# Fitting a nanobody to the strands of a MORN repeat protein

The site on this MORN repeat variant from *Methylomagnum ishizawai* posed a mixed chemical problem. Its strands and loops placed greasy side chains and exposed glycine backbone beside charged groups, so a binder had to cover nonpolar surface without stranding charges away from water.

Target sequence: MRKKLANITMLLGLMLALPVRAEIWVCDYDGSWSTFGSNNKGKFTWNVFWKSKAGAGWEINGEYTDRYGRSLLDGNCNDHTCKLTQVYHSGELNGKQYFWKGNYTDETIGNAKTVNRFEGTWGATPSAGDGLWRAVATCVRK

Starting nanobody, the first parent: QVQLQESGGGLVQAGGSLRLSCAASGSKRRLFYMGWYRQAPGKQREFVAISVSDLIVYAGSVKGRFTISRDNAKNTVYLQMNSLEPEDTAVYYCNVEVAWQEYWGQGTQVTVSA

Backbone model:
């Protein structure tokens, strides 16, 4: 993802400090997860909104879907590392919460376009120690 | 191309110990995980232990007896196996992933006699 650009504009006759607009990217992930010590595994889609934060961090919010239902999978990223919380809001796991940790890479492939790839762990507790996950998206800047 | 070199298998009496090693070479990229699986005769391959990032996970059947450790500078994973039982007899496989590709070692035989 591109670094946040800071543009300073001085407006005559008015003392306004205009903040740089948040950088926003939209990513549509295809991914998979697996479980340690079991054959329980699955695929998912995850449609994600990345919003830049002060200090070079990111807030991410997304709708996740797998065979168990739909969930929100949201969190924060710093230094290419993300911590995420999943809460199902439909299906047989409705109301269940899981925790995800991941690292991402991105590669610029065109004007306002990147390939973004995740790898990480997930679990029923914040340690995220129950399985592996990975995902890939082409992301577009809004 | 990743190449895996396993060592440390052999024959041991029940109650004994063995240490397995697996060195990964040929990758310039960070390994996602390194771990161990095993396959006993007539059974499916089963998970033993994994090291991923700063997380370590064991199968319930080996927890407290086996210890995985990892030397990232050498891209080497170890499995210290203590208090071995005849039920631990299997071919042990090293397993790693890098650049979204999974690699498996050739396996090393561990035999635990009564």
């Amino acid at each position: 993802m591109r670094k946040k650009l800071a543009n300073i504009t001085m407006l005559l006759g008015l003392m306004l400090a205009l903040p740089v607009r948040a950088e926003i990217w939209v990513c549509d992930y295809d991914g998979s997860w697996s479980t340690f010590g079991s054959n329980n595994k699955g695929k998912f889609t995850w449609n994600v909104f990345w919003k830049s934060k002060a200090g070079a961090g990111w807030e991410i919010n997304g709708e996740y879907t797998d065979r168990y239902g739909r969930s929100l999978l949201d969190g924060n990223c710093n230094d290419h590392t993300c911590k995420l919380t999943q809460v199902y809001h439909s299906g047989e796991l409705n109301g269940k919460q899981y925790f995800w940790k991941g690292n991402y890479t991105d590669e610029t492939i065109g004007n306002a376009k990147t390939v973004n790839r995740f790898e990480g762990t997930w679990g029923a507790t914040p340690s995220a120690g129950d399985g592996l996950w990975r995902a890939v998206a082409t992301c577009v800047r809004k | 191309q990743v190449q895996l070199q396993e060592s440390g298998g052999g024959l041991v009496q029940a109650g004994g110990s063995l240490r397995l090693s697996c060195a990964a070479s040929g990758s310039k990229r960070r390994l996602f995980y390194m771990g161990w699986y095993r396959q006993a005769p007539g059974k499916q391959r089963e998970f033993v232990a994994i090291s991923v990032s700063d997380l370590i996970v064991y199968a319930g059947s080996v927890k407290g007896r086996f210890t995985i450790s990892r030397d990232n500078a050498k891209n080497t994973v170890y499995l210290q196996m203590n208090s071995l039982e005849p039920e631990d007899t299997a071919v042990y496989y090293c397993n790693v992933e890098v650049a979204w590709q999974e690699y498996w070692g050739q396996g090393t035989q561990v035999t635990v006699s009564a």

Nothing was measured: all structures were predicted, and effects on binding were computed from them. Numbering runs sequentially along each chain, rather than by an antibody convention. Each mutant was made from, and compared with, the best design so far, called the parent.

## 1. V52F

Val52, in the binder's CDR2, lay against the target's Thr121 and Leu132. V52F was predicted to weaken binding greatly. The mutant had no reliable placement on the target, perhaps because a phenyl ring needed more room than the compact valine.

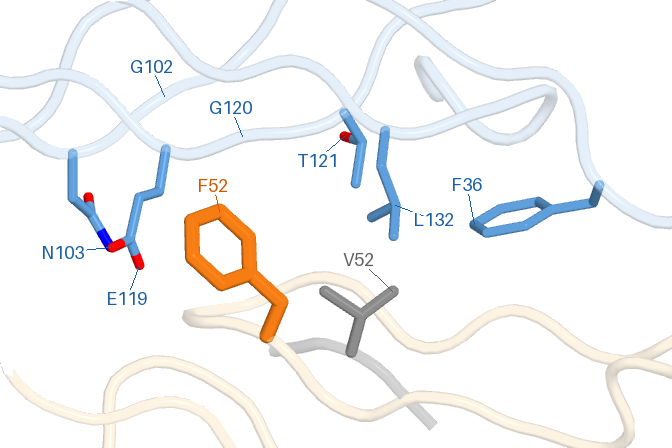
V52F near target Thr121 and Leu132, with the old side chain gray, the new one orange and target residues blue. Each close-up shows one of several predicted models, with close polar atoms joined by dashes; the description keeps to bonds found in a majority of the models.

## 2. E97L and W100F

In CDR3, Glu97 formed a salt bridge with target Arg134, while Trp100 rested against Arg117 and Arg134. The double mutant was modelled as binding much less tightly than the parent, and its position was uncertain. Leucine cannot form a salt bridge, but this pairing could not separate the effects of the two edits.

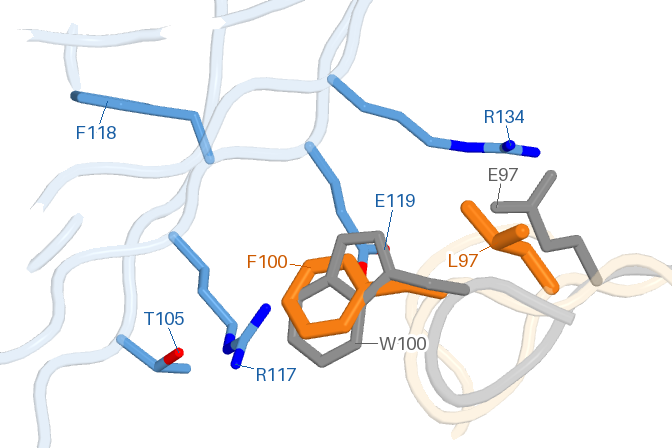
E97L and W100F near target Arg117, Glu119 and Arg134.

## 3. F32R

Phe32 of CDR1 covered target Glu119, Gly120 and Leu132. With F32R in place, the binder fell far short of the parent in the predictions. No dependable complex emerged. Although arginine might pair with glutamate, its charged tip probably suited the glycine and leucine surface poorly.

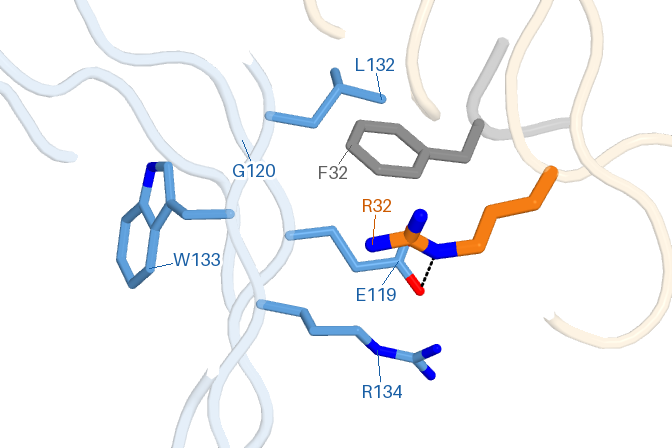
F32R near target Glu119, Gly120 and Leu132.

## 4. I50T

The binder's Ile50, in CDR2, touched Phe36 in a target loop. After I50T, recognition of the target was expected to deteriorate. The binding geometry was unresolved, but threonine is shorter and more polar, and plausibly offered the ring less nonpolar surface.

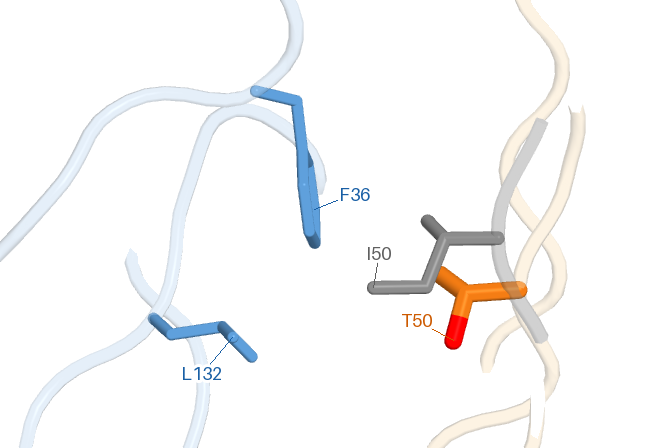
I50T near target Phe36 and Leu132.

## 5. S53L and Q101E

Neither Ser53 in CDR2 nor Gln101 in CDR3 made consistent contact with the target. Together, S53L and Q101E greatly improved predicted binding, and this mutant became the parent.

Leu53 now lay against target Gly120, while Glu101 still had no lasting partner. Elsewhere, the binder's Leu55 lost contact with Gly129, and its Trp100 with Arg117. Glycine leaves backbone exposed for a nonpolar side chain to cover, which offered a plausible explanation, though either edit could have contributed.

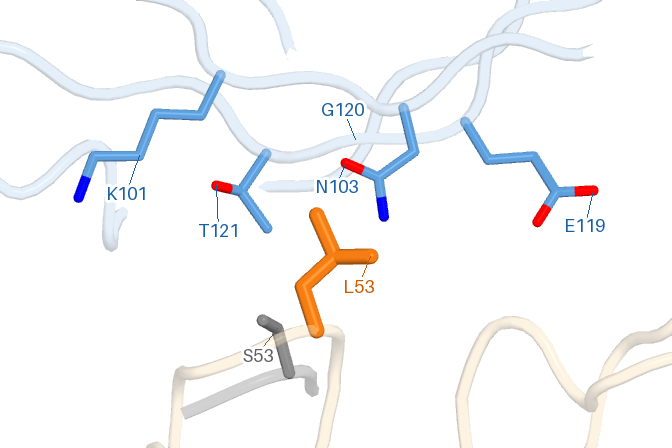
S53L near target Asn103, Glu119, Gly120 and Thr121.

## 6. V52F and A99Q

The binder's Val52 still met target Thr121 and Leu132, and Ala99 in CDR3 only grazed Glu119. This mutant's computed binding was far looser than the parent's, with no trustworthy arrangement of the chains. V52F had already fared badly alone and might have accounted for the loss, leaving A99Q's effect unknown.

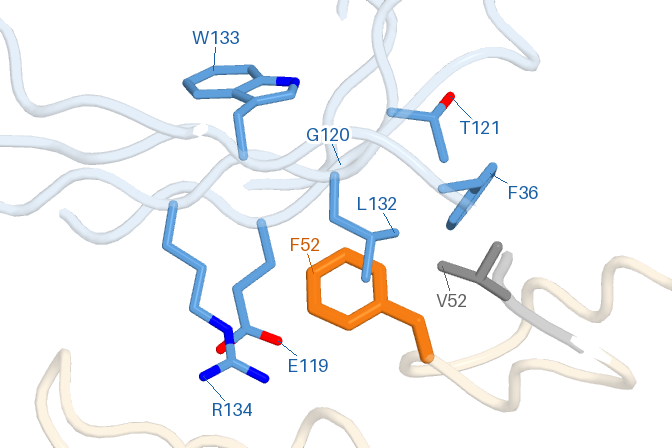
V52F near target Thr121 and Leu132.

## 7. F32W

This edit enlarged the binder ring that lay over target Glu119, Gly120 and Leu132. Carrying F32W, the binder was predicted to underperform the parent badly. It could not be positioned with confidence. Aromatic character alone seemed insufficient, and the larger indole may not have fitted.

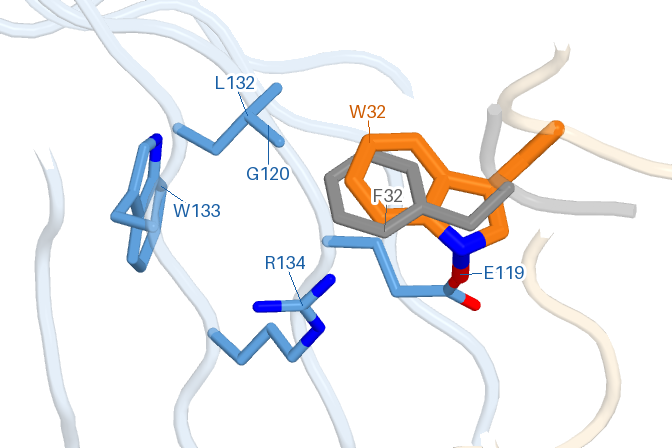
F32W near target Glu119, Gly120 and Leu132.

## 8. F32Y

Tyrosine added just a hydroxyl to Phe32, the binder's contact with target Glu119, Gly120 and Leu132. Predicted recognition deteriorated sharply, and no clear binding mode appeared. Arginine, tryptophan and tyrosine all add length and polar atoms, so the patch seemed to favor phenylalanine's particular shape and nonpolar ring.

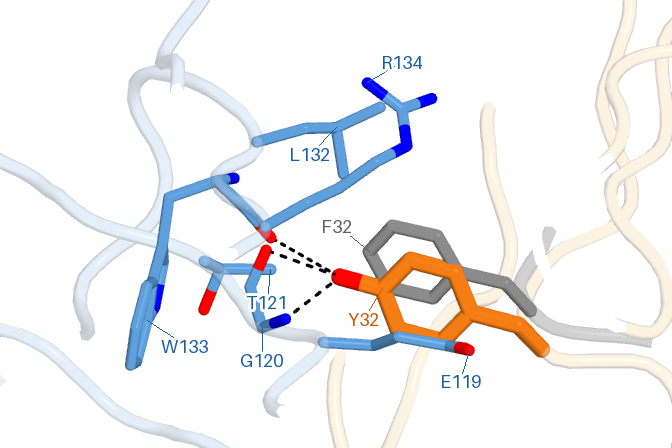
F32Y near target Glu119, Gly120 and Leu132.

## 9. Y33I

Tyr33, in CDR1, leaned against target Leu132. Y33I was computed to weaken binding severely, leaving the complex poorly defined. Isoleucine is hydrophobic, but its branched shape probably could not replace a broad, flat ring.

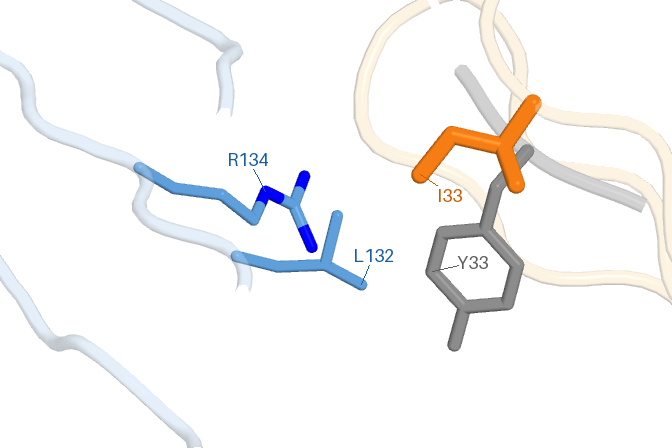
Y33I near target Leu132 and Arg134.

## 10. L53N

The binder's Leu53 covered target Gly120. The L53N variant was predicted to bind less tightly than the parent. Asn53 merely brushed target Asn103, while the binder's Leu55 and Trp100 regained their contacts with Gly129 and Arg117, respectively. Since Glu101 remained, this comparison showed that leucine itself mattered, likely by providing nonpolar cover that a similarly sized amide could not.

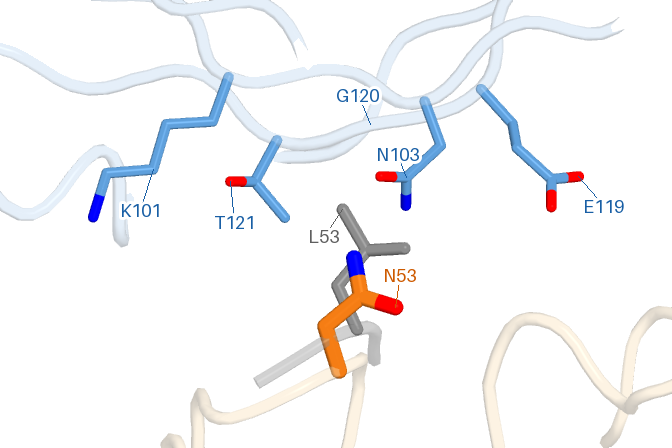
L53N near target Asn103 and Gly120.

## 11. F32W and L53M

The binder's Phe32 and Leu53 both met target Gly120, with Phe32 also reaching Glu119 and Leu132. With both edits, the binder trailed the parent by a wide margin in the modelling and had no credible placement. F32W alone had caused a large loss, so methionine's suitability remained open.

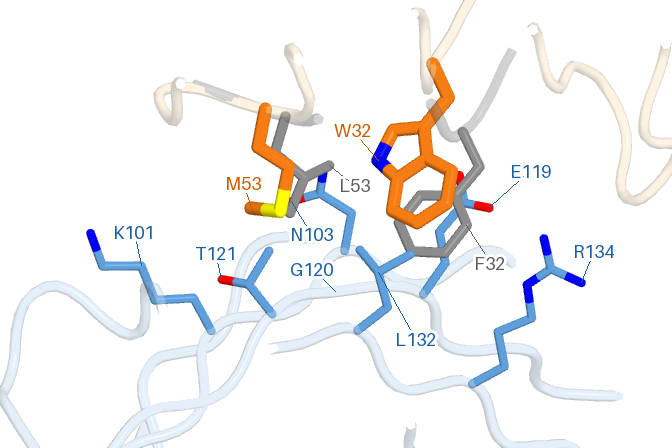
F32W and L53M near target Glu119, Gly120 and Leu132.

## 12. Y33N

Here a small amide replaced the binder's Tyr33, whose partner was target Leu132. Recognition was expected to suffer greatly. Asn33 hardly reached Leu132, and neighboring Phe32 lost that contact too, although Trp100 regained target Arg117. Taken with Y33I, this suggested that the tyrosine ring both covered the leucine and helped hold CDR1 against it.

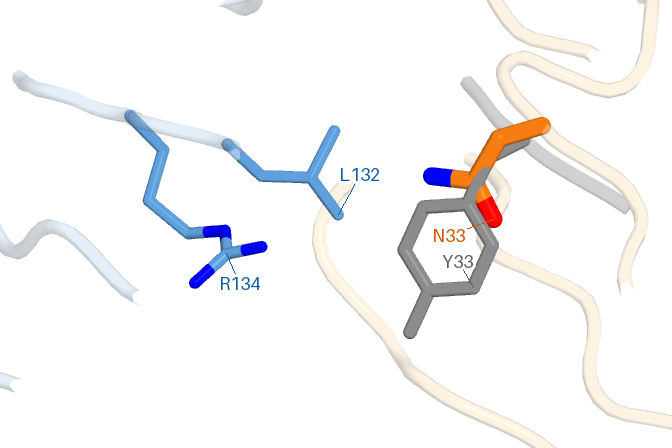
Y33N near target Leu132 and Arg134.

## 13. I50V

This edit trimmed one carbon from the binder's Ile50, beside target Phe36. I50V weakened predicted binding substantially. Yet Val50 still touched Phe36, and the binder's Trp100 regained Arg117, so the contacts did not explain the loss. Valine and threonine are both shorter than isoleucine, hinting that reach mattered here.

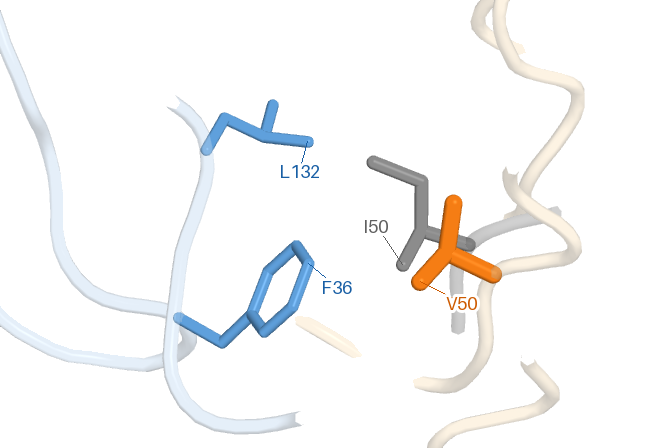
I50V near target Phe36 and Leu132.

## 14. D54S

Asp54, in CDR2, made only glancing contact with target Lys101. The D54S complex was modelled as much weaker than the parent's, with no settled geometry. So faint a contact hardly explained this, although aspartate may have attracted the lysine at a distance or stabilized the binder's loop.

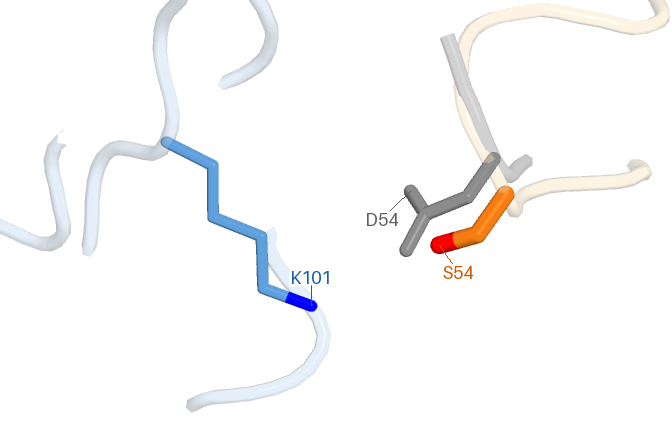
D54S near target Lys101.

## 15. W100F

In the parent, the binder's Trp100 lay along target Arg134, Ala135 and Val136. With W100F in place, the binder outperformed the parent in the predictions, and the edit was carried forward.

Phe100 kept those partners and added Arg117 and Glu119, while the binder's Ile50 gained contact with Leu132. The smaller ring probably settled better among the nonpolar stems of the charged side chains. This also cast suspicion on E97L in mutant 2, although that parent had been different.

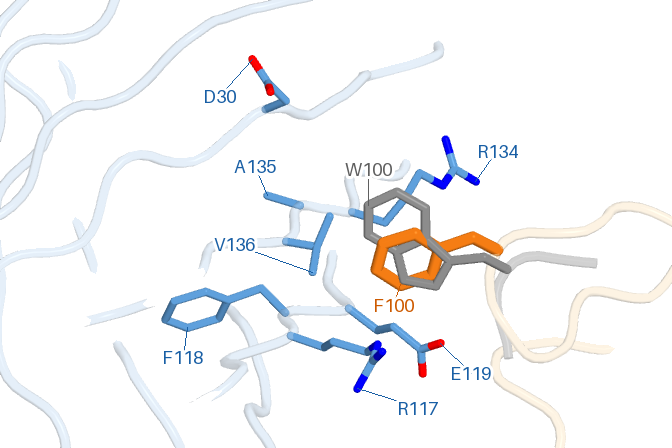
W100F near target Arg117, Glu119, Arg134, Ala135 and Val136.

## 16. Y33N and L53G

In the new parent, Tyr33 touched target Leu132, while Leu53 only skimmed Asn103, Glu119, Gly120 and Thr121. With both replaced, computed recognition deteriorated markedly, and the binder's position was uncertain. Y33N had been costly alone, so any further cost of removing the leucine side chain could not be separated out.

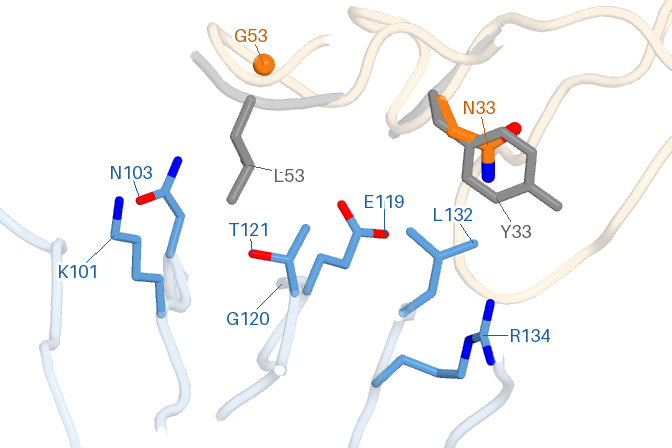
Y33N and L53G, laid onto the parent's pose, near target Gly120 and Leu132.

## 17. F32N and L55G

The binder's Phe32 covered target Glu119, Gly120 and Leu132, and Leu55 in CDR2 met Thr121. F32N with L55G was predicted to weaken binding drastically, and no convincing complex formed. Both edits removed nonpolar surface. Earlier results made Phe32 the natural suspect, but neither edit was tested alone.

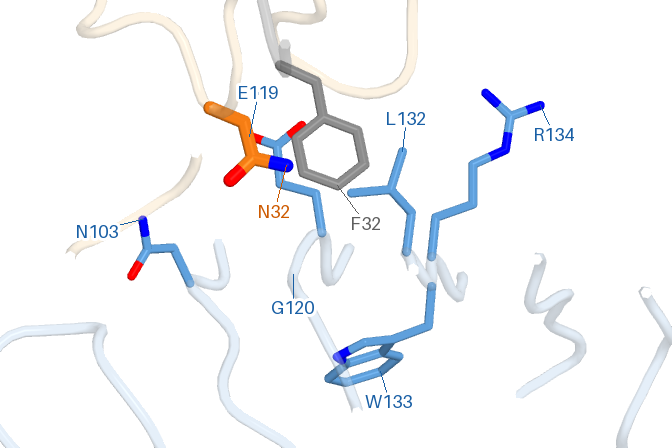
F32N and L55G near target Glu119, Gly120 and Leu132.

## What this target wants from a binder

The best design was mutant 15, carrying S53L, Q101E and W100F. Its interface was confidently modelled, and its predicted binding far exceeded that of the starting nanobody.

Final sequence: QVQLQESGGGLVQAGGSLRLSCAASGSKRRLFYMGWYRQAPGKQREFVAISVLDLIVYAGSVKGRFTISRDNAKNTVYLQMNSLEPEDTAVYYCNVEVAFEEYWGQGTQVTVSA

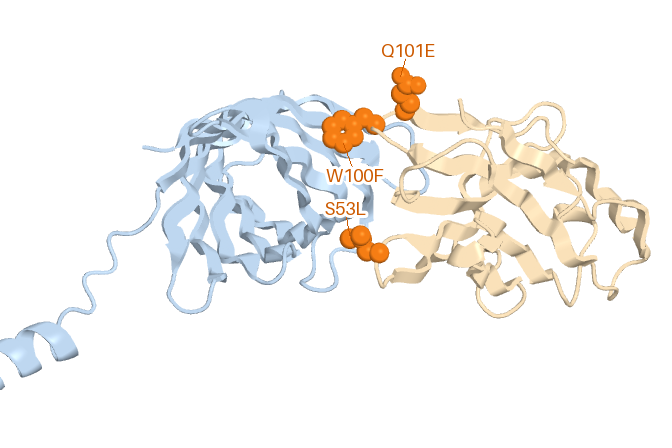
The final complex, with the target pale blue, the binder pale orange and side chains that differ from the start as orange spheres.

The predictions favored closely fitted nonpolar side chains across the target's strands. The binder's Phe32 covered Glu119, Gly120 and Leu132, while its Tyr33 ring and compact Val52 also met Leu132. Val52 and Leu55 shared target Thr121. Leucine was preferred to asparagine at binder position 53, although its final contacts were light. The target's Phe36 was met by full-length Ile50, along with Val57 and framework Phe47, both untested.

In CDR3, the predictions favored phenylalanine over tryptophan at position 100, beside the salt bridge from Glu97 to target Arg134. They also supported keeping the binder's Asp54, while Glu101's contribution remained unknown. The binder's Arg29 sat near target Arg117, a possible repulsion that was never explored.

The changes to avoid, according to these predictions, were larger or more polar residues at binder position 32, loss of the ring at 33, shortening at 50 and aromatic bulk at 52. Even conservative edits could be costly, so shape appeared to matter as much as chemical class.